Mutating a nanobody against a Vannielia litorea DUF4166 protein

The target is a DUF4166 domain-containing protein from Vannielia litorea, possibly just one domain of it.

Target sequence: MTSPFAEALGADFTRLPPAVQALHAGPGRWAGQAEVTRGSHPLARLGLALGHFPPAGRGPVTVEIAPEGQGEAWVRRFGTHEMRSHIAPGPVERIGAITVALRLTADPEGISIAIDSTRAFGLPIPGWLAPRSISREGVDAQGRFTFDIGARLPGGALLIRYTGWLAPA

Starting nanobody (VHH): EVQLQESGGGLVQAGGSLRLSCAASGSTSWIIAMGWYRQAPGKQREVVAVIFLALILIYVDSVKGRFTISRDNAKNTVYLQMNSLKPEDTAVYYCNVFPLGRPFSDEWGKGTLVTVSS

Structure prediction before any mutation:
Amino acid sequence: MTSPFAEALGADFTRLPPAVQALHAGPGRWAGQAEVTRGSHPLARLGLALGHFPPAGRGPVTVEIAPEGQGEAWVRRFGTHEMRSHIAPGPVERIGAITVALRLTADPEGISIAIDSTRAFGLPIPGWLAPRSISREGVDAQGRFTFDIGARLPGGALLIRYTGWLAPA
Amino acid sequence: EVQLQESGGGLVQAGGSLRLSCAASGSTSWIIAMGWYRQAPGKQREVVAVIFLALILIYVDSVKGRFTISRDNAKNTVYLQMNSLKPEDTAVYYCNVFPLGRPFSDEWGKGTLVTVSS
Repeated sequence: MTSPFAEALGADFTRLPPAVQALHAGPGRWAGQAEVTRGSHPLARLGLALGHFPPAGRGPVTVEIAPEGQGEAWVRRFGTHEMRSHIAPGPVERIGAITVALRLTADPEGISIAIDSTRAFGLPIPGWLAPRSISREGVDAQGRFTFDIGARLPGGALLIRYTGWLAPA
Repeated sequence: EVQLQESGGGLVQAGGSLRLSCAASGSTSWIIAMGWYRQAPGKQREVVAVIFLALILIYVDSVKGRFTISRDNAKNTVYLQMNSLKPEDTAVYYCNVFPLGRPFSDEWGKGTLVTVSS
């Protein structure tokens, strides 16, 4: 079964850096370092609670990817905090009460991740309230997979941002 | 893990009423939202109604004015009062609950079948 990201990107997937391809090749275990920044706006705090997003700080991160249904279960651990999500074909990611339809764009350095639509509790979130992605995956000078994943409210207030790198565990 | 059990479905004539209930058992600390969903044959599951923070009631347009969601905080039970039922309301109805600060379960129960005949 092809990963949801690889399926969505098609031929463009094979042009990505090797570390990015490896992370999205299917099931696997990854470990690295991450820094988490949280927004302070009240709506951001509510959204972060609905998705069980990690606390702010720096430290070790692990990512475990396993098959689940027609997609993948992703278990991200930031220290002792577990953030579980499911990525289905589309791709569509469900994180707690939040579901996001993703749009992926590949270039030679990595993947840009945009949000096409957001649902909370199954209810569509209108565009004037929906989060906007500021997310990229790529590779560093050492050849390691990197991530810079985040979102903002339409007014510009930060929801969350987590950055870092992963290597095979 | 929270266990969900839907009940109250059945066969009813158009224009009739049914009251669905859903009991949540297990570890049920701080539930921020509860909702009702339905899946008609050959269609995807869709939201019907959500009660958020025990105060905010949100309904899809097709059921506004006919359906009422409510919750009994003491029993951790959510209800859906369905009045003026139409054949297009025929579906399996499911509930879900959303605890704050805990992983949400993506496992749905068996649901409860509502059949509305013309």

Residues are numbered sequentially along each chain, not by an antibody scheme. All structures and changes in binding described here are computed, not measured.

The starting nanobody gathers Ala33 (CDR1), Val50 and Phe52 (CDR2), Phe98 (CDR3) and framework Tyr37 around the target's Phe121. Its Val47, Val50 and Ile58 meet target Leu123, and its Ile32 rests on helical Leu50. CDR3 also reaches target His52, Gly96, Ala97 and Arg94. Each trial mutates the best design so far, called the parent.

1. Phe52Tyr/Arg102Thr/Phe104Ile. In the parent, Phe52 lies against target Phe121, Arg102 grazes target His52, and Phe104 covers target Gly96 and Ala97. I'd call this trio a predicted loser for binding. The variant has no reliable pose. A hydroxyl in a greasy site or the loss of a flat ring could be responsible, but the effects cannot be separated.

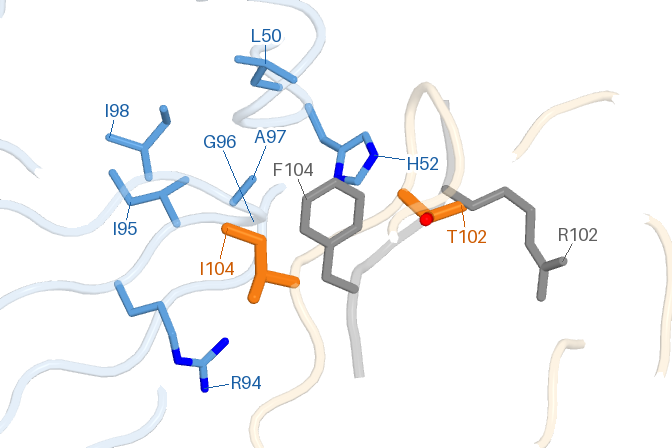
Phe104Ile and Arg102Thr, overlaid on the parent's pose near target His52, Gly96 and Ala97, with old side chains gray, new ones orange and target residues blue. Only one of the repeated predictions is pictured each time, with dashes for its possible hydrogen bonds; only those that persist from model to model count as bonds in the text.

2. Phe52Arg/Gly101Asn. Phe52 contacts target Phe121, while Gly101 hydrogen-bonds through its backbone to target His52. With these mutations in place, predicted binding falls. No convincing placement emerges. Arginine brings charge to a nonpolar patch, and asparagine may restrict a backbone that needs glycine's freedom.

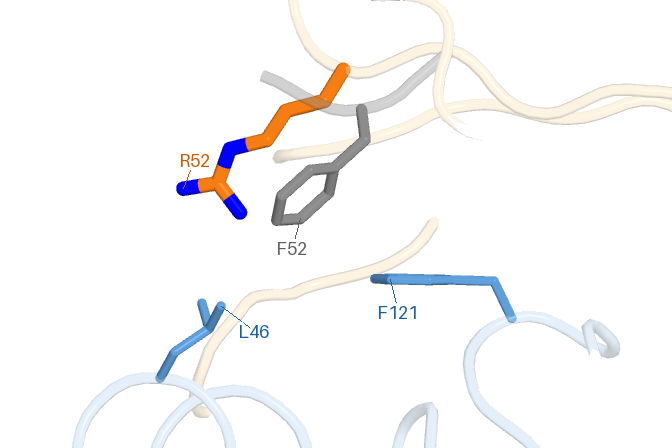
Phe52Arg, overlaid on the parent's pose near target Leu46 and Phe121.

3. Arg102Gly/Phe104Pro. These CDR3 residues respectively brush target His52 and rest on target Gly96 and Ala97. Predicted affinity is compromised. The pose is uncertain, possibly because proline both removes the aromatic surface and constrains the loop.

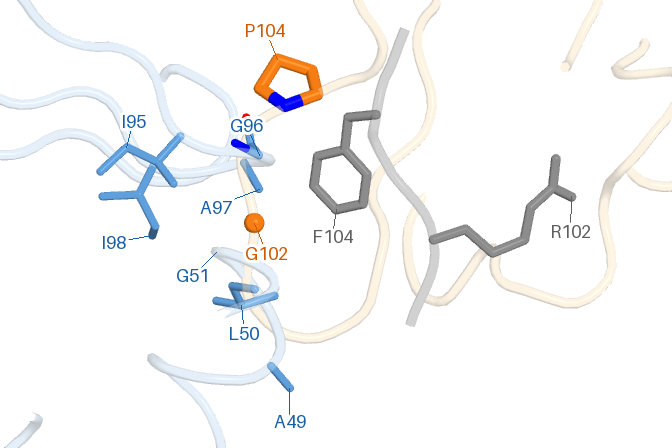
Phe104Pro and Arg102Gly, overlaid on the parent's pose near target Leu50, Gly96 and Ala97.

4. Phe98Tyr/Leu100Gly/Asp106Arg. Within CDR3, Phe98 touches target Ala97 and Phe121, and Leu100 skims target Ala49. Asp106 forms a salt bridge with target Arg94 but also sits near the like-charged Glu68. Modelled binding strength seems lower than the parent's. Without a dependable pose, the added hydroxyl, looser loop and reversed charge all remain suspects.

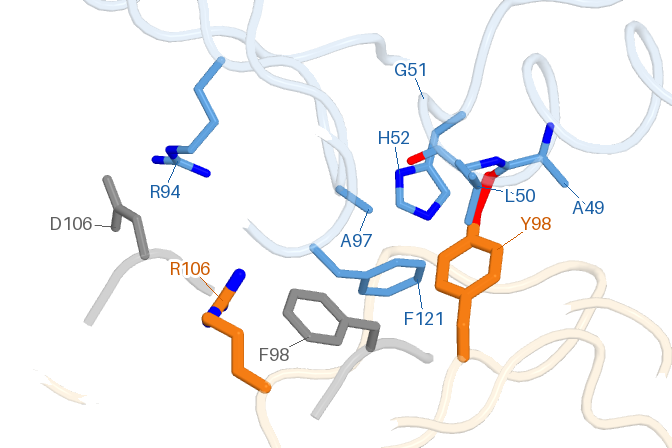
Phe98Tyr and Asp106Arg, with target Arg94, Ala97 and Phe121.

5. Ala33Val/Phe98Val. Both original residues press on target Phe121, and Phe98 also meets Ala97. The predicted interface is likely worse than the parent's. The variant finds no clear pose. Enlarging one neighbor of the target's ring while shrinking another may spoil the fit around it.

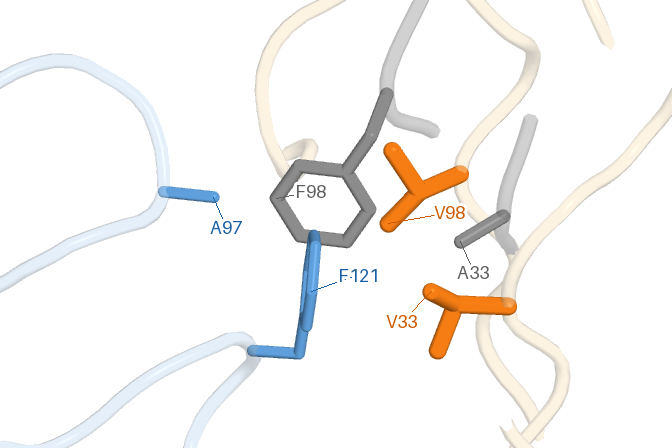
Phe98Val and Ala33Val, with target Ala97 and Phe121.

6. Ala33Leu/Pro103Tyr. Ala33 sits against target Phe121, and CDR3's Pro103 has a glancing contact with target His52. In the model, engagement with the target likely fades. The placement is again unreliable. Leucine may crowd the target's ring, or losing proline may unsettle CDR3.

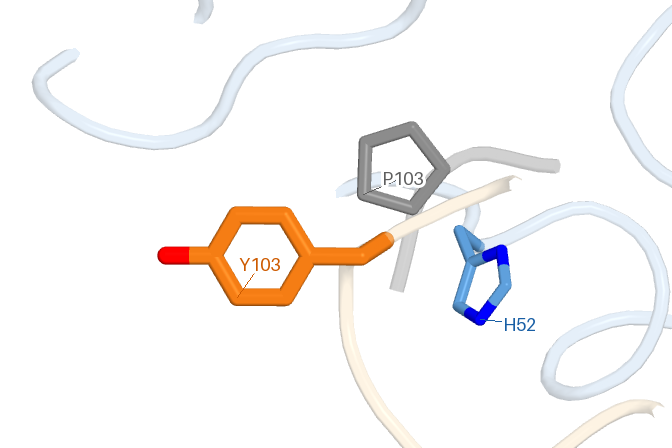
Pro103Tyr, with target His52.

7. Arg102Gly/Asp106Asn. Arg102 only just reaches target His52, and Asp106 lies between attraction to target Arg94 and repulsion from Glu68. I'd call this pair a predicted winner. Gly102 keeps the light contact, and Asn106 rests against Arg94 with neither the salt bridge nor the repulsion. Removing these charges may help, though neither mutation is tested alone. Since trial 3 also includes Arg102Gly, Phe104Pro looks the likelier problem there. Both mutations carry forward.

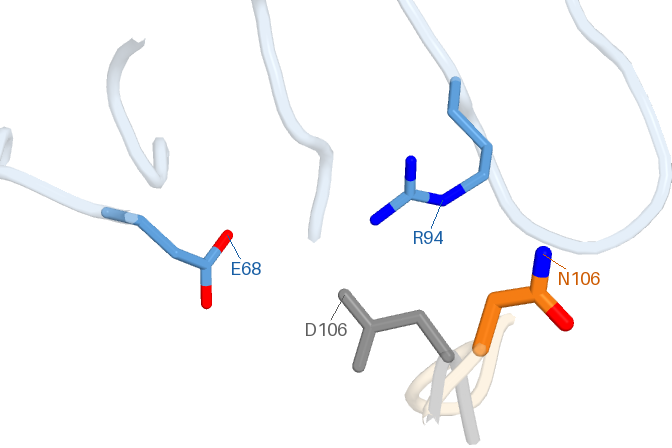
Asp106Asn, with target Glu68 and Arg94.

8. Ile32Leu/Phe52Leu. In the new parent, Ile32 grazes target Leu46 and Leu50, while Phe52 contacts Leu46 and Phe121. With both leucines in place, computed binding falls. Leu32 brushes only Leu50, and Leu52 retains only Phe121. Both lose target Leu46, suggesting poorer coverage of the helix in this pose.

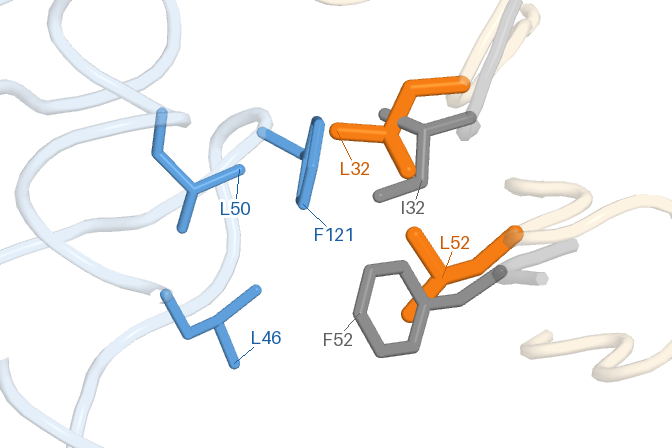
Phe52Leu and Ile32Leu, with target Leu46, Leu50 and Phe121.

9. Trp30Ser/Ile32Leu. In CDR1, Trp30 makes no lasting target contact, and Ile32 lightly touches target Leu46 and Leu50. Predicted affinity is severely compromised. No trustworthy pose remains, and the contacts do not explain so large a drop. Trp30 might support the loop's shape.

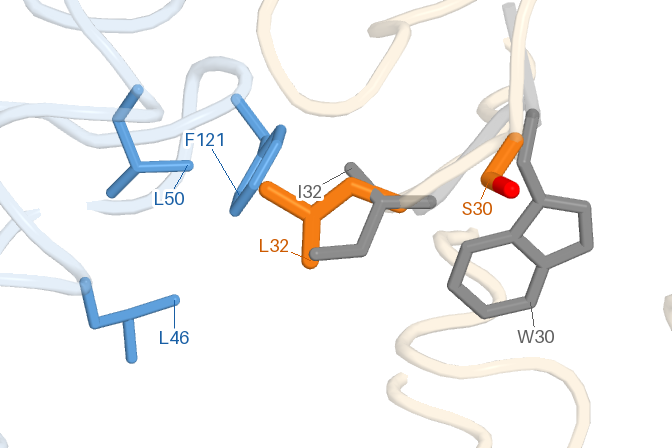
Ile32Leu and Trp30Ser, with target Leu46, Leu50 and Phe121.

10. Ile32Leu/Ile58Leu. Ile32 skims target Leu46 and Leu50, and Ile58 lies on target Leu123. Predicted binding strength seems lower than the parent's. Leu58 keeps its partner, but Leu32 again loses Leu46. Moving the side-chain branch apparently offers no better fit in this setting.

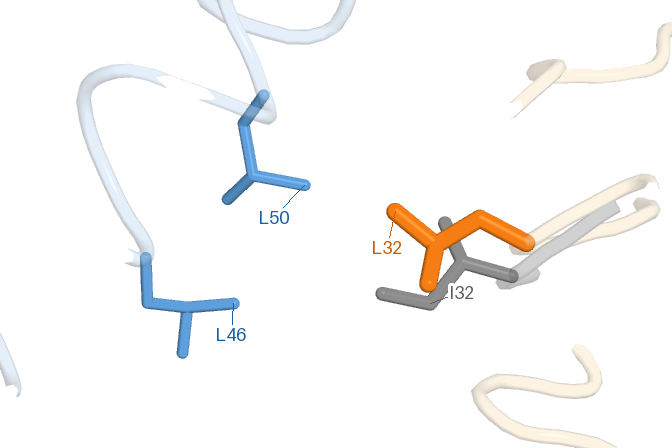
Ile32Leu, with target Leu46 and Leu50.

11. Ala33Ser/Phe98Leu/Pro103Ala. Ala33 and Phe98 flank target Phe121, with Phe98 also on Ala97, and Pro103 now rests against target His52. The modelled interface is likely far worse than the parent's. The variant has no credible pose. Added polarity, a missing ring and a more flexible CDR3 could each contribute.

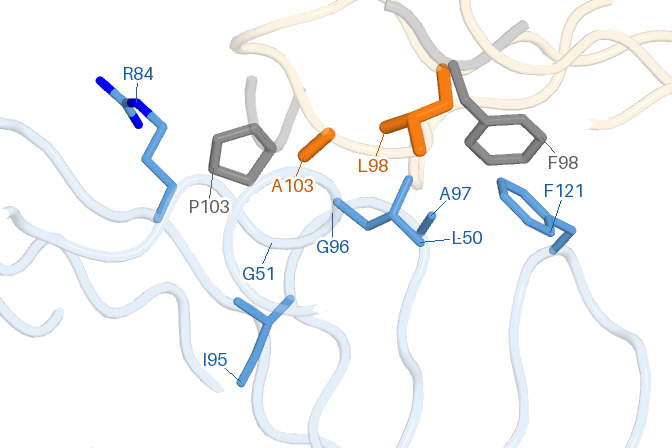
Phe98Leu and Pro103Ala, overlaid on the parent's pose near target Leu50, Ala97 and Phe121.

12. Ile32Leu/Leu55Gly/Ile58Leu. Ile32 brushes target Leu46 and Leu50, Ile58 meets target Leu123, and CDR2's Leu55 has no consistent target contact. Predicted engagement likely intensifies greatly. The pose shifts: Leu32 now sits firmly on target Leu46, Ala49 and Leu50, while Leu58 stays on Leu123. The binder's Phe52 gains target Leu50, Ile56 gains target Leu129, and Gly102 forms a backbone hydrogen bond to target His52. In exchange, binder Tyr37 loses its packing and hydrogen bond with target Phe121, and Phe98 leaves Ala97.

Only Leu55Gly distinguishes this variant from trial 10, so it makes the difference alongside these two leucines. Gly55 makes no steady contact either, and may instead let CDR2 bend into a better fit. All three mutations carry forward.

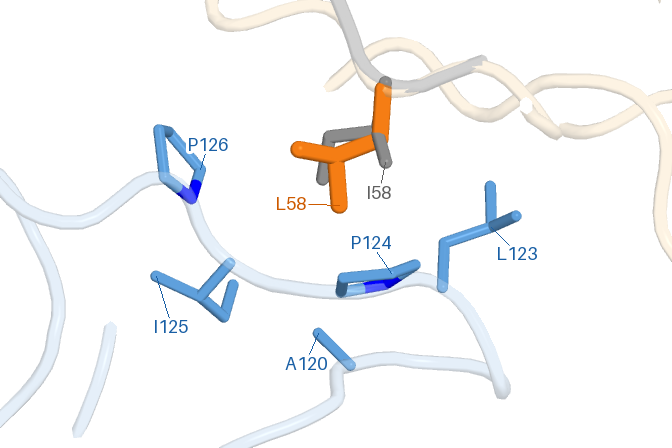
Ile58Leu, with the old binder overlaid on the new pose near target Leu123 and Ile125.

13. Phe52Leu/Asn106Arg. Phe52 now spans target Leu46, Leu50 and Phe121, while Asn106 has no stable partner. I'd call this pair a winner for predicted binding. Leu52 keeps all three contacts, unlike in trial 8, so the shifted pose may suit it better. Arg106 makes no steady contact, and binder Leu32 loses target Leu46. These contacts do not explain the gain, and neither mutation can take sole credit. Both carry forward.

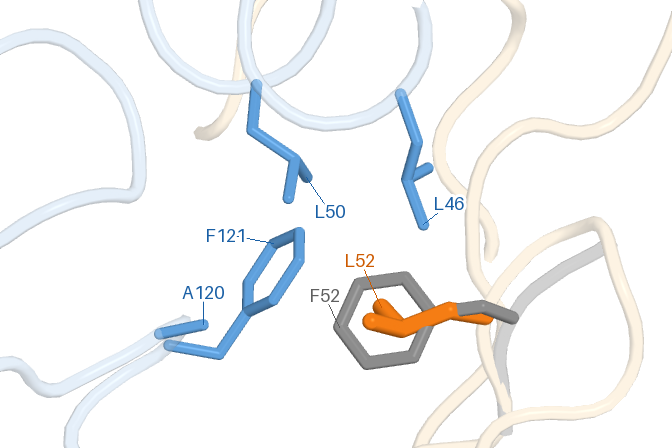
Phe52Leu, with target Leu46, Leu50 and Phe121.

14. Ile56Tyr/Gly101His. Ile56 rests on target Leu129, and Gly101 grazes target His52. With these larger residues in place, predicted binding falls sharply. No reliable pose is found. Tyrosine may be too bulky beside Leu129, or histidine may distort CDR3 next to the hydrogen-bonding Gly102.

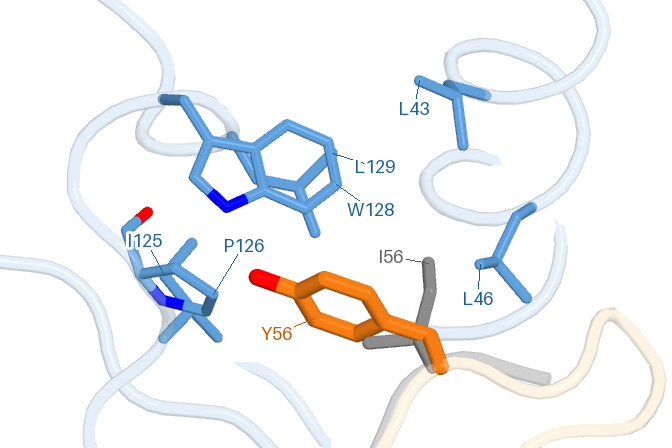
Ile56Tyr, overlaid on the parent's pose near target Ile125, Trp128 and Leu129.

15. Ala33Leu/Ile56Leu/Phe104Lys. Ala33 contacts target Phe121, Ile56 contacts target Leu129, and Phe104 bridges target Leu50, His52, Gly96, Ala97 and Phe121. Computed affinity is heavily compromised. The pose becomes uncertain. Lysine is a poor chemical substitute for a ring in this largely nonpolar hollow, although the two leucines may share the blame.

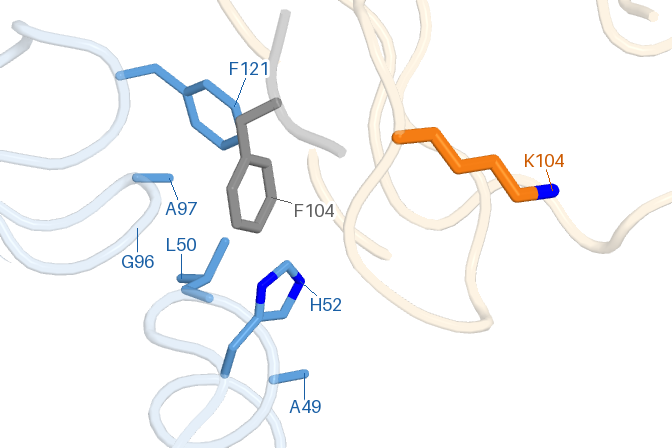
Phe104Lys, overlaid on the parent's pose near target Leu50, His52, Gly96, Ala97 and Phe121.

16. Phe98Val/Gly101Asn/Phe104Gln. Phe98 lies on target Phe121, Gly101 skims target His52, and Phe104 fills the neighboring hollow. Predicted binding strength seems lower than the parent's. Val98 still reaches Phe121, but Asn101 and Gln104 hold no steady contacts, and Gly102's hydrogen bond disappears. Much of CDR3's grip is gone, which probably accounts for the decline.

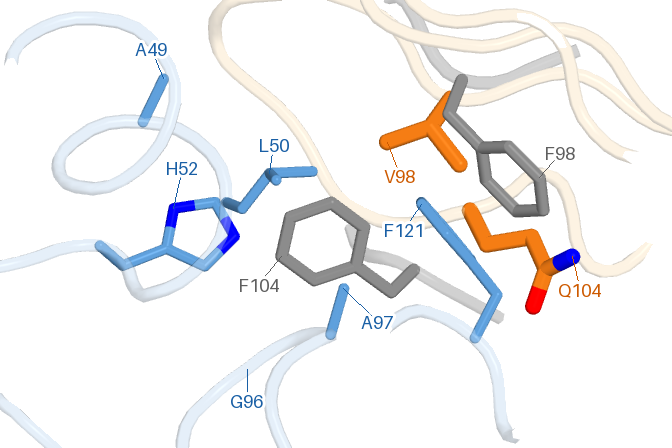
Phe104Gln and Phe98Val, with target Leu50, His52, Ala97 and Phe121.

The best design is the trial 13 variant, which differs from the start by Ile32Leu/Phe52Leu/Leu55Gly/Ile58Leu/Arg102Gly/Asp106Arg. It is predicted to bind far better than the start, with a confidently modelled interface.

Final sequence: EVQLQESGGGLVQAGGSLRLSCAASGSTSWILAMGWYRQAPGKQREVVAVILLAGILLYVDSVKGRFTISRDNAKNTVYLQMNSLKPEDTAVYYCNVFPLGGPFSREWGKGTLVTVSS

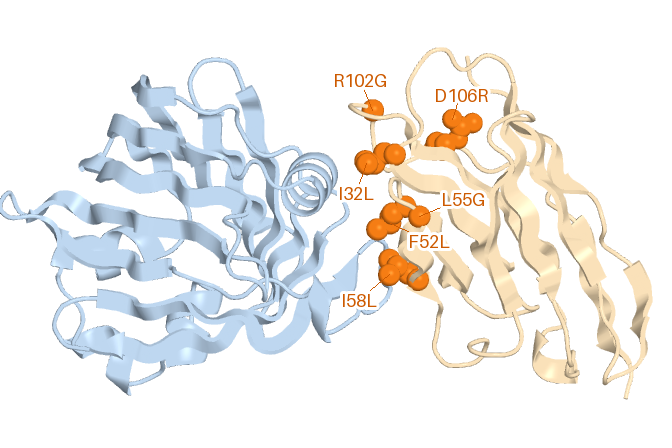
The whole final complex, with the target pale blue, the binder pale orange and side chains that differ from the start as orange spheres.

For this target, the predictions favor a mostly nonpolar surface built around its Phe121, which the binder encloses with a small Ala33, aliphatic Val50 and Leu52, and aromatic Phe98 and Phe104. The binder's Leu32 and Leu52 cover the helical patch of target Leu46, Ala49 and Leu50. Its Val47, Val50 and Leu58 hold target Leu123, with Leu58 also reaching Ile125, and its Ile56 meets target Leu129. Glycine is favored at binder position 55, together with the leucines at 32 and 58, and at 102, whose backbone bonds to target His52. The starting salt bridge appears dispensable.

The predictions discourage replacing binder Ala33, Phe98, Gly101 or Phe104, or putting polar groups at position 52. They also suggest caution with Trp30, Ile56 and Pro103. Every variant with such a change fares worse, though always with other mutations present. Context matters too: the leucines at 32, 52 and 58 all appear in losing variants before joining the best design.